# A nanobody against the acetylase RimI

The site on ribosomal protein S18 acetylase RimI from Burkholderiaceae posed a problem of mixed chemistry. Aromatic and aliphatic side chains lay among charged and polar ones, so a binder had to cover greasy surface while accommodating groups that prefer water.

Target sequence: MSEGVVDRQALFALYKLSLHEHIEQTFGWDESFQQERFNTSYRDPEFISITFGSVTVGYVALKDEIEEVHLSLLLLQPDYRGRGIGRQVMQTLMARASESGRPLTLSCFLCNQGAMRFYQKLGFSIVSKDEHFVTYRLAAL

Starting nanobody (VHH): QLQLVESGGGLVQAGGSMRLSCAASRNIIFYIMGWHRQAPGKQRELVAKILAGVTTYADSVKGRFTISRDNTKNTVYLQMNSLKVEDTAVYYCAARDYFGPKDYWGQGTQVTVSS

Backbone model:
């Protein structure tokens, strides 16, 4: 993973590709609103590029909070899904959180059953749920 | 960093009306804003929420309560009409950015509906 400069246009395109269905099912998709929300909610320093060879294949957005390392986004290009890249990224993030003595946390849509299964298999526990989102936590160590 | 402060609660007769306000310390346009309530001895429950003009209500308050927002004032409102004794609770304003890291909550405002 690589921190630094991000291509905001490519990043939003991948965000939309990854989340449009879930946002549409839950709230409805307004392109203008979602683009502005994206630009406000996720700042450039929060992003880490995921590379496979010399190719950028995705992004992670992290928020480094006092009491937790929070994974806001894990986005992979469709052609690079199902190859274990997501698992390797998560293992790196879990090690980062553990080195700082903090849990790793994240949320995903309840309608995203694939993500829920993925995090459950990685050993995350549910710490809260509402009608749209589930929040997962993996304790340090 | 987002602070939420509720106001407008108090004592009201059954059948009456009351309007709660939630002042936010910064722009709320992109948050899922909501009102929750907790009666003594019960779990906190969703009352209403709003995102981009789309509203959702608990069945127990549909037709009686209206959530709205004024993004220029960074304020969310809960208009409560036809109040019932069962509506007695502490009402909390909440804000959520989709995936976290956390929900933001106000300290709550007491609403007491007397018969």
């Amino acid at each position: 993973m690589s921190e630094g400069v991000v291509d905001r246009q490519a990043l939003f395109a991948l965000y939309k590709l990854s989340l449009h269905e879930h946002i549409e099912q839950t709230f409805g998709w307004d392109e203008s609103f979602q683009q502005e929300r994206f630009n406000t909610s996720y700042r450039d320093p929060e992003f880490i590029s995921i590379t496979f060879g010399s190719v950028t294949v995705g992004y992670v957005a992290l928020k480094d909070e006092i009491e937790e390392v929070h994974l806001s986004l894990l986005l992979l290009q469709p052609d690079y899904r199902g190859r274990g890249i997501g698992r390797q990224v998560m293992q790196t993030l879990m090690a980062r959180a553990s080195e700082s003595g903090r849990p790793l946390t994240l949320s995903c849509f309840l309608c995203n059953q694939g993500a829920m299964r993925f995090y459950q298999k990685l050993g995350f526990s549910i710490v809260s749920k509402d009608e749209h989102f589930v929040t997962y936590r993996l304790a340090a160590l | 960093q987002l602070q939420l402060v509720e106001s407008g609660g108090g004592l009201v007769q059954a059948g009456g009306s009351m309007r709660l306000s939630c002042a936010a310390s910064r722009n709320i346009i992109f948050y899922i804003m909501g009102w929750h309530r907790q009666a003594p001895g019960k779990q906190r429950e969703l009352v209403a929420k709003i995102l981009a003009g789309v509203t959702t209500y608990a069945d127990s308050v549909k037709g009686r309560f209206t959530i709205s927002r004024d993004n220029t004032k960074n304020t969310v409102y809960l208009q409560m009409n036809s109040l019932k004794v069962e509506d007695t609770a502490v009402y909390y304003c909440a804000a959520r950015d989709y995936f976290g890291p956390k929900d933001y909550w106000g300290q709550g405002t007491q609403v007491t509906v007397s018969s």

Numbering runs sequentially along each chain and follows no antibody scheme. All structures and binding outcomes were computed, not measured. Each mutant was made from the working design, the best sequence up to that point, and compared with it.

## CDR3 and its neighbouring loops

R96P/Y98K greatly weakened predicted affinity. In the binder's CDR3, R96 had hydrogen-bonded to target S107 and touched F133, while Y98 lay among target I23, F27, R37 and F133 and hydrogen-bonded to Q34. The mutant had no reliable pose. Proline may have distorted the loop, or lysine may have suited the largely nonpolar pocket poorly.

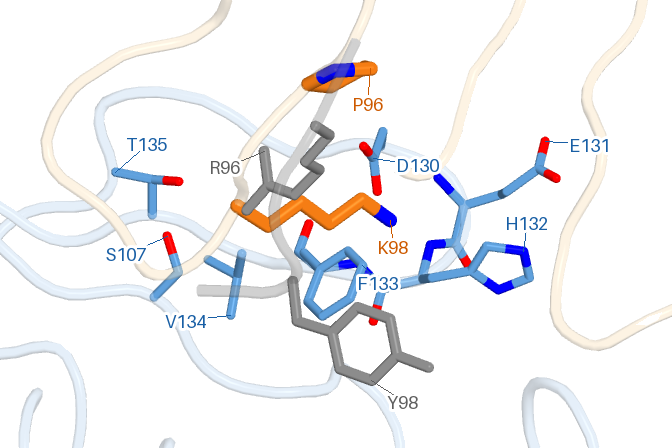
R96P/Y98K overlaid on the earlier pose near target S107, D130 and F133, with old side chains gray, new ones orange and target residues blue. These views use one predicted model apiece and draw its polar contacts as dashes; the text goes by what most predictions agree on, which may be fewer bonds.

A52S/F99P appeared to hurt modelled binding. A52 in CDR2 had rested on target F33. F99 in CDR3 had contacted target L19, L73, S107, C108, F109 and F133, with a backbone hydrogen bond to H70. Proline removes both the ring and the backbone NH, a plausible cost, although the mutant's placement was uncertain.

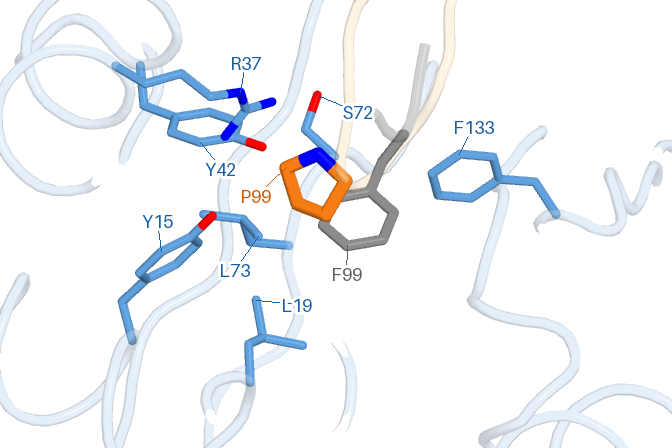
F99P overlaid on the earlier pose among target L19, L73 and F133.

Introducing F30I/R96Y gave looser predicted binding. F30 in CDR1 had lain along the target helix bearing F33, E36, R37 and T40. Isoleucine offers less flat surface there, and tyrosine might not reproduce the arginine's bond to target S107. Without a dependable pose, both remained conjectures.

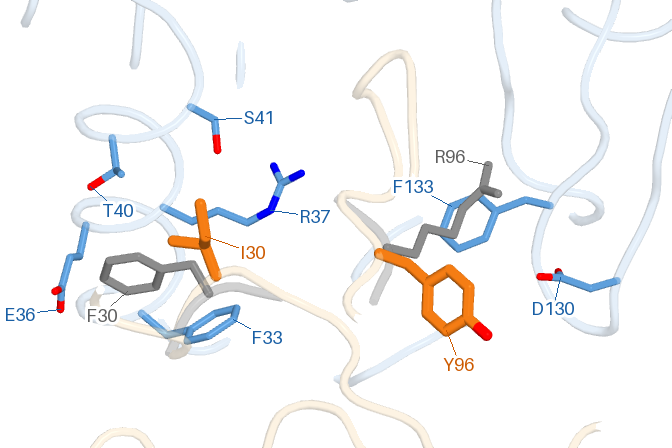
F30I/R96Y with target F33, E36, R37, T40 and F133.

Computed binding after A52V/D97E was worse than that of the working design. Binder A52 had touched target F33, and D97 in CDR3 had formed a salt bridge with target R37 and a hydrogen bond with S41. Both swaps added bulk while conserving chemical character. No clear pose emerged, and the old contacts did not explain the loss.

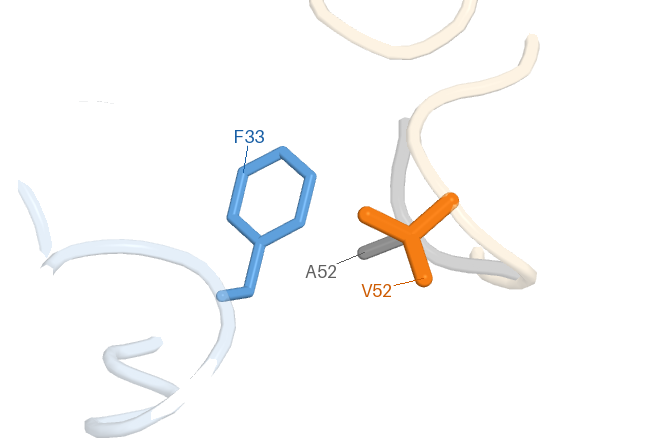
A52V beside target F33.

K49V/Y98Q sharply lowered predicted affinity. K49 in CDR2 had paired with target E131 and hydrogen-bonded to H132, neither of which a valine side chain can do. Glutamine kept hydrogen-bonding capacity at binder position 98 but gave up the ring. Lost aromatic packing was one possible cause, though the complex could not be modelled with confidence.

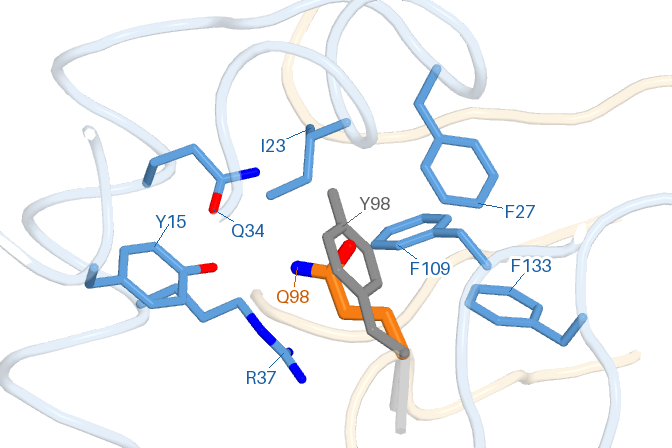
Y98Q among target I23, F27, Q34, R37 and F133.

F99Y/P101L seemed to do severe harm to modelled binding. P101 in CDR3 had sat against target K63, E65 and H70, and leucine released its backbone constraint. Tyrosine added a hydroxyl to a ring lodged beside target L19 and L73, where shedding water could be costly. The new arrangement remained unresolved.

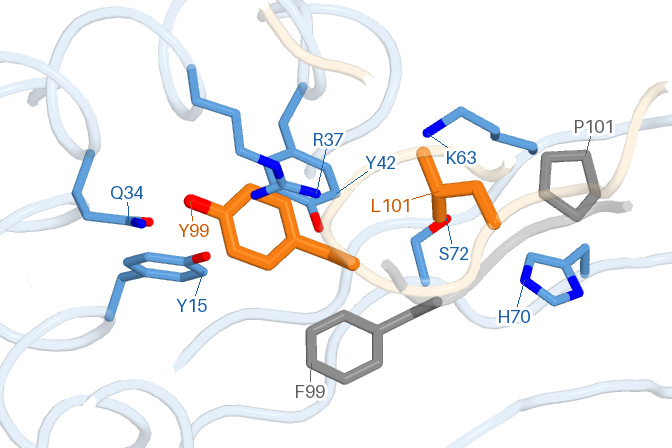
F99Y/P101L overlaid on the earlier pose near target Y15, Y42, K63 and H70.

With L51V/F99W, much looser binding was predicted. L51 in CDR2 had spanned target F27 and F33. The shorter valine may have fallen short of those rings, while tryptophan may have crowded the space that held binder F99. There was no trustworthy pose against which to check either idea.

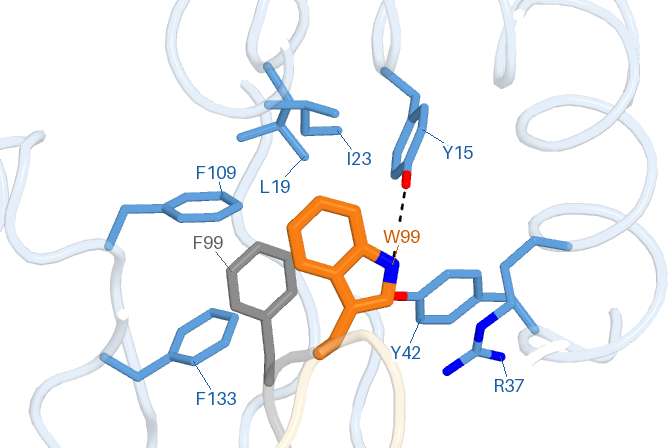
F99W among target Y15, L19, F109 and F133.

## The aromatic surface around target F27, F33 and F133

Predicted binding after I32S/L51H fell below that of the working design. I32 in CDR1 had touched target F27 and F133, adjoining the patch covered by binder L51. The mutant could not be placed securely, but two more polar side chains would plausibly cover these phenylalanines less well.

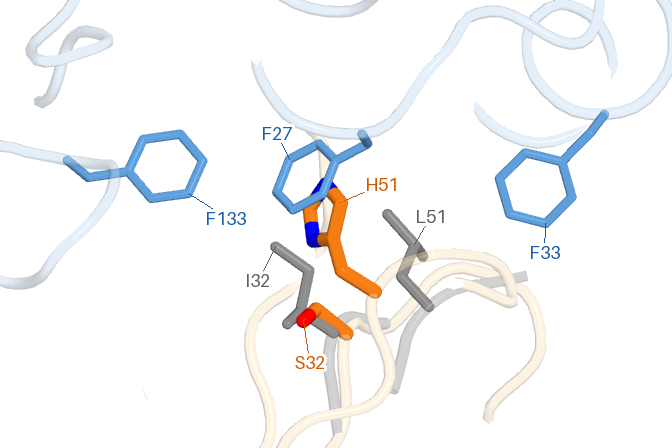
I32S/L51H overlaid on the earlier pose against target F27, F33 and F133.

Y98F/F99L cut computed affinity steeply. The first swap removed the hydroxyl from the residue that had hydrogen-bonded to target Q34. The second put a smaller, branched group where a ring had met target L73, F109 and F133. The pose was uncertain, and the effects of these two seemingly conservative swaps could not be separated.

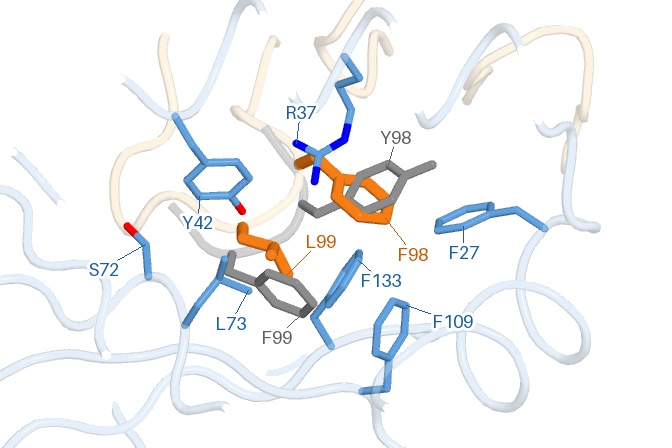
Y98F/F99L with target F27, R37, L73, F109 and F133.

L51A/A52S appeared to damage modelled binding badly. These adjacent binder residues had together covered target F27 and F33. Although no firm pose was obtained, trimming one and adding a hydroxyl to the other probably eroded a hydrophobic contact, which an unchanged CDR3 sequence could not make up for.

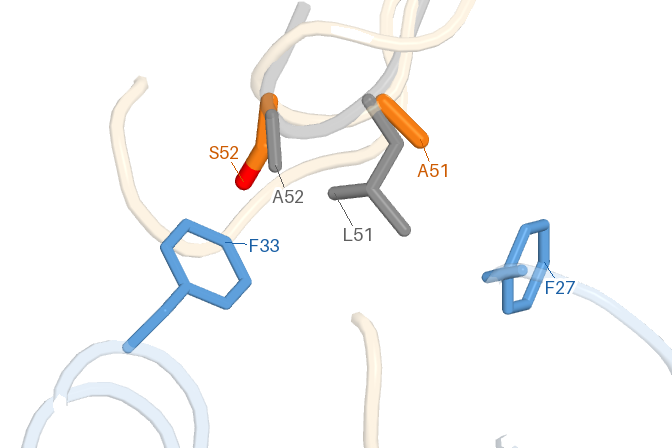
L51A/A52S overlaid on the earlier pose beside target F27 and F33.

Introducing L51S/V54E led to far looser predicted binding. Serine removed most of the hydrocarbon that had met target F27 and F33. V54 in CDR2 had only grazed target F27, but glutamate would bring a charge near that ring. The mutant's contacts were undetermined, yet the result again suggested a preference for nonpolar partners here.

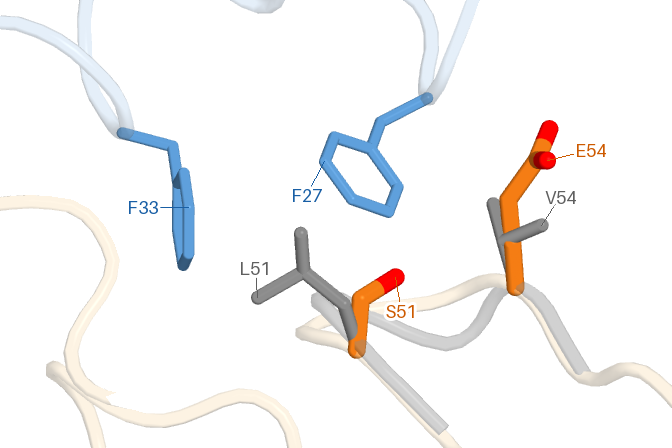
L51S/V54E overlaid on the earlier pose beside target F27 and F33.

## The CDR3 pockets and the adjoining strands

Computed binding after F99W/G100S was far worse than that of the working design. G100 in CDR3 had brushed target K63 and H70, and serine may have restricted a turn that glycine allowed. No reliable pose resulted. A second large loss involving F99W was consistent with crowding, though that swap was never made alone.

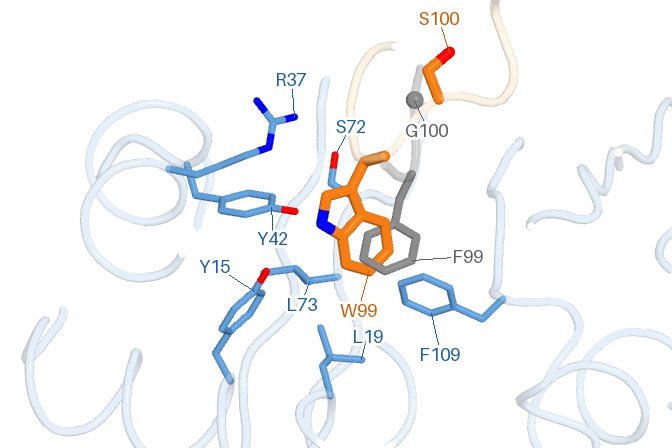
F99W/G100S among target L19, Y42, S72, L73 and F109.

R96Y/P101K greatly reduced predicted affinity. It removed the arginine that had bonded to target S107 and put a flexible cation where proline had met target K63, E65 and H70. Lysine might in principle have paired with target E65, but no convincing pose supported that. A less constrained loop or repulsion from target K63 could have contributed.

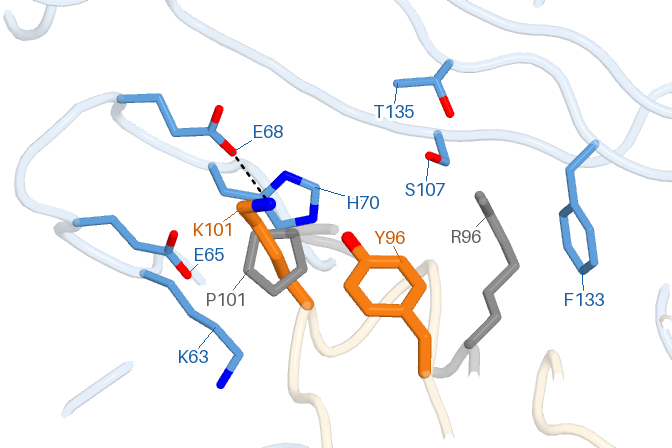
R96Y/P101K with target K63, E65, H70, S107 and F133.

A52V/Y98W appeared to help modelled binding, and this mutant became the working design. Binder V52 still rested on target F33. W98 kept the tyrosine's contacts with target I23, F27, R37 and F133 and also reached F33, but lost the hydrogen bond to Q34. Elsewhere, binder D97 lost its salt bridge to target R37, and binder F99 its contact with target S107.

Broader nonpolar packing may have outweighed these losses, although neither swap could be credited alone. A52V had earlier accompanied a decline alongside D97E, which showed how little one paired result says about either member.

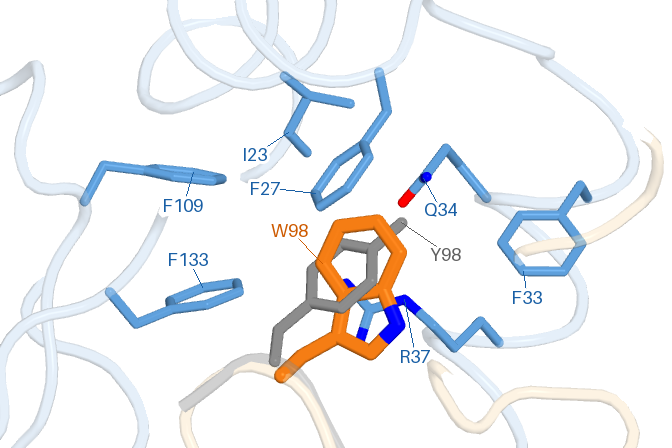
Y98W among target I23, F27, F33, R37 and F133.

With L51S/W98Y, predicted binding became much looser. Binder L51 and W98 had both touched target F27 and F33, so restoring tyrosine and introducing serine probably thinned the cover of that patch from two sides. The mutant's own geometry was left in doubt.

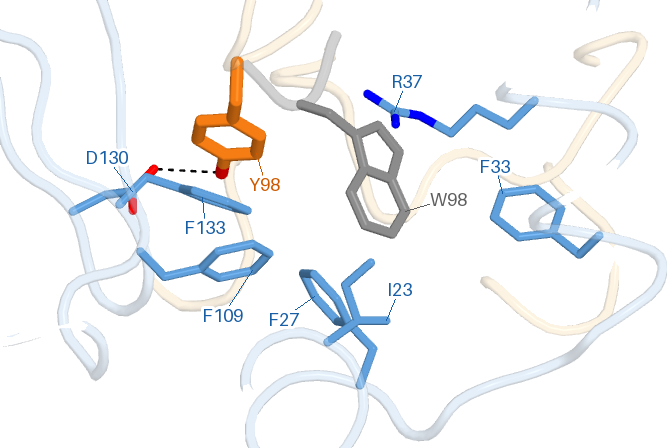
W98Y with target I23, F27, F33, R37 and F133.

Modelled binding after W98Y/P101K was far poorer than that of the working design. The smaller ring returned at binder position 98, and lysine replaced a proline that by then leaned only on target H70. The pose was unresolved, but every mutant lacking that proline had fared badly, suggesting a role in shaping CDR3.

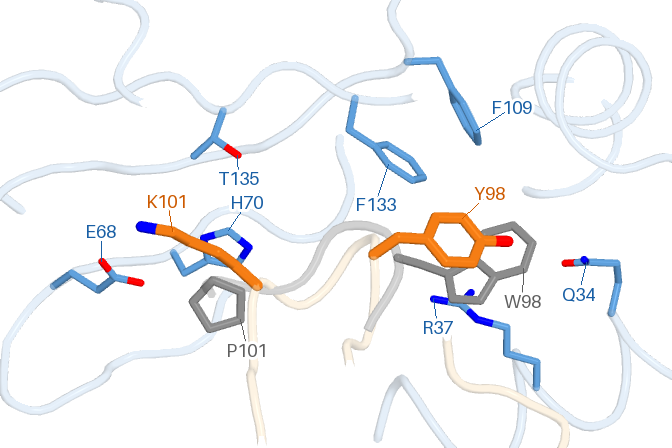
W98Y/P101K with target Q34, R37, H70, F109 and F133.

## The charged rim

K49S/K102H improved predicted affinity, and both swaps were carried forward. Binder K49 had formed a salt bridge with target E131, whereas S49 only skimmed target E131 and H132. In CDR3, K102 had lacked a steady partner, and H102 made slight contact with target E65.

Other contacts shifted as well. Binder R96 gained a salt bridge to target D130, binder P101 regained target K63, and binder W98 exchanged target F33 for F109. The new side chains' own contacts did not explain the gain, which may have come from a resettling of the loops.

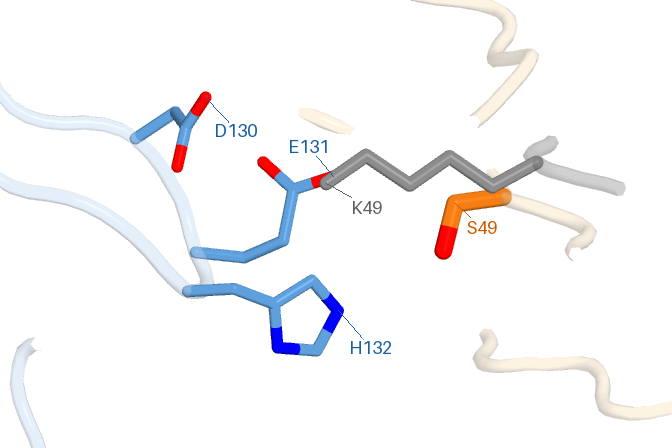
K49S near target D130, E131 and H132.

## The interface as a whole

The best design carried K49S/A52V/Y98W/K102H. It was predicted to bind far better than the starting nanobody, with moderate confidence in the modelled interface.

Final sequence: QLQLVESGGGLVQAGGSMRLSCAASRNIIFYIMGWHRQAPGKQRELVASILVGVTTYADSVKGRFTISRDNTKNTVYLQMNSLKVEDTAVYYCAARDWFGPHDYWGQGTQVTVSS

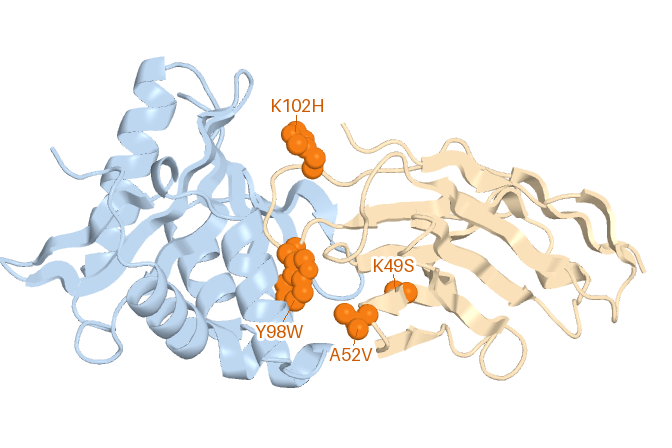
The final complex, with the target pale blue, the binder pale orange and the side chains of K49S/A52V/Y98W/K102H as orange spheres.

The predictions favored two adjacent aromatic residues in CDR3, although the paired swaps made every single-position preference an inference. Tryptophan at binder position 98 filled the space among target I23, F27, R37, F109 and F133, and phenylalanine at 99 met target L19, L73, C108, F109 and F133. Around them, binder F30 laid a ring along the target helix, while the aliphatic I32, L51, V52 and V54 covered the target's phenylalanines. At the edge, the favored design kept arginine at 96 for target S107 and D130 and proline at 101 against target K63 and H70, with framework L46 touching target E131.

The original salt bridges from binder K49 and D97 appeared dispensable, and a small polar residue was acceptable at 49. The predictions argued against removing the ring at 98, replacing F99 with anything smaller, larger or more polar, shortening L51 or making it polar, and giving up R96 or P101.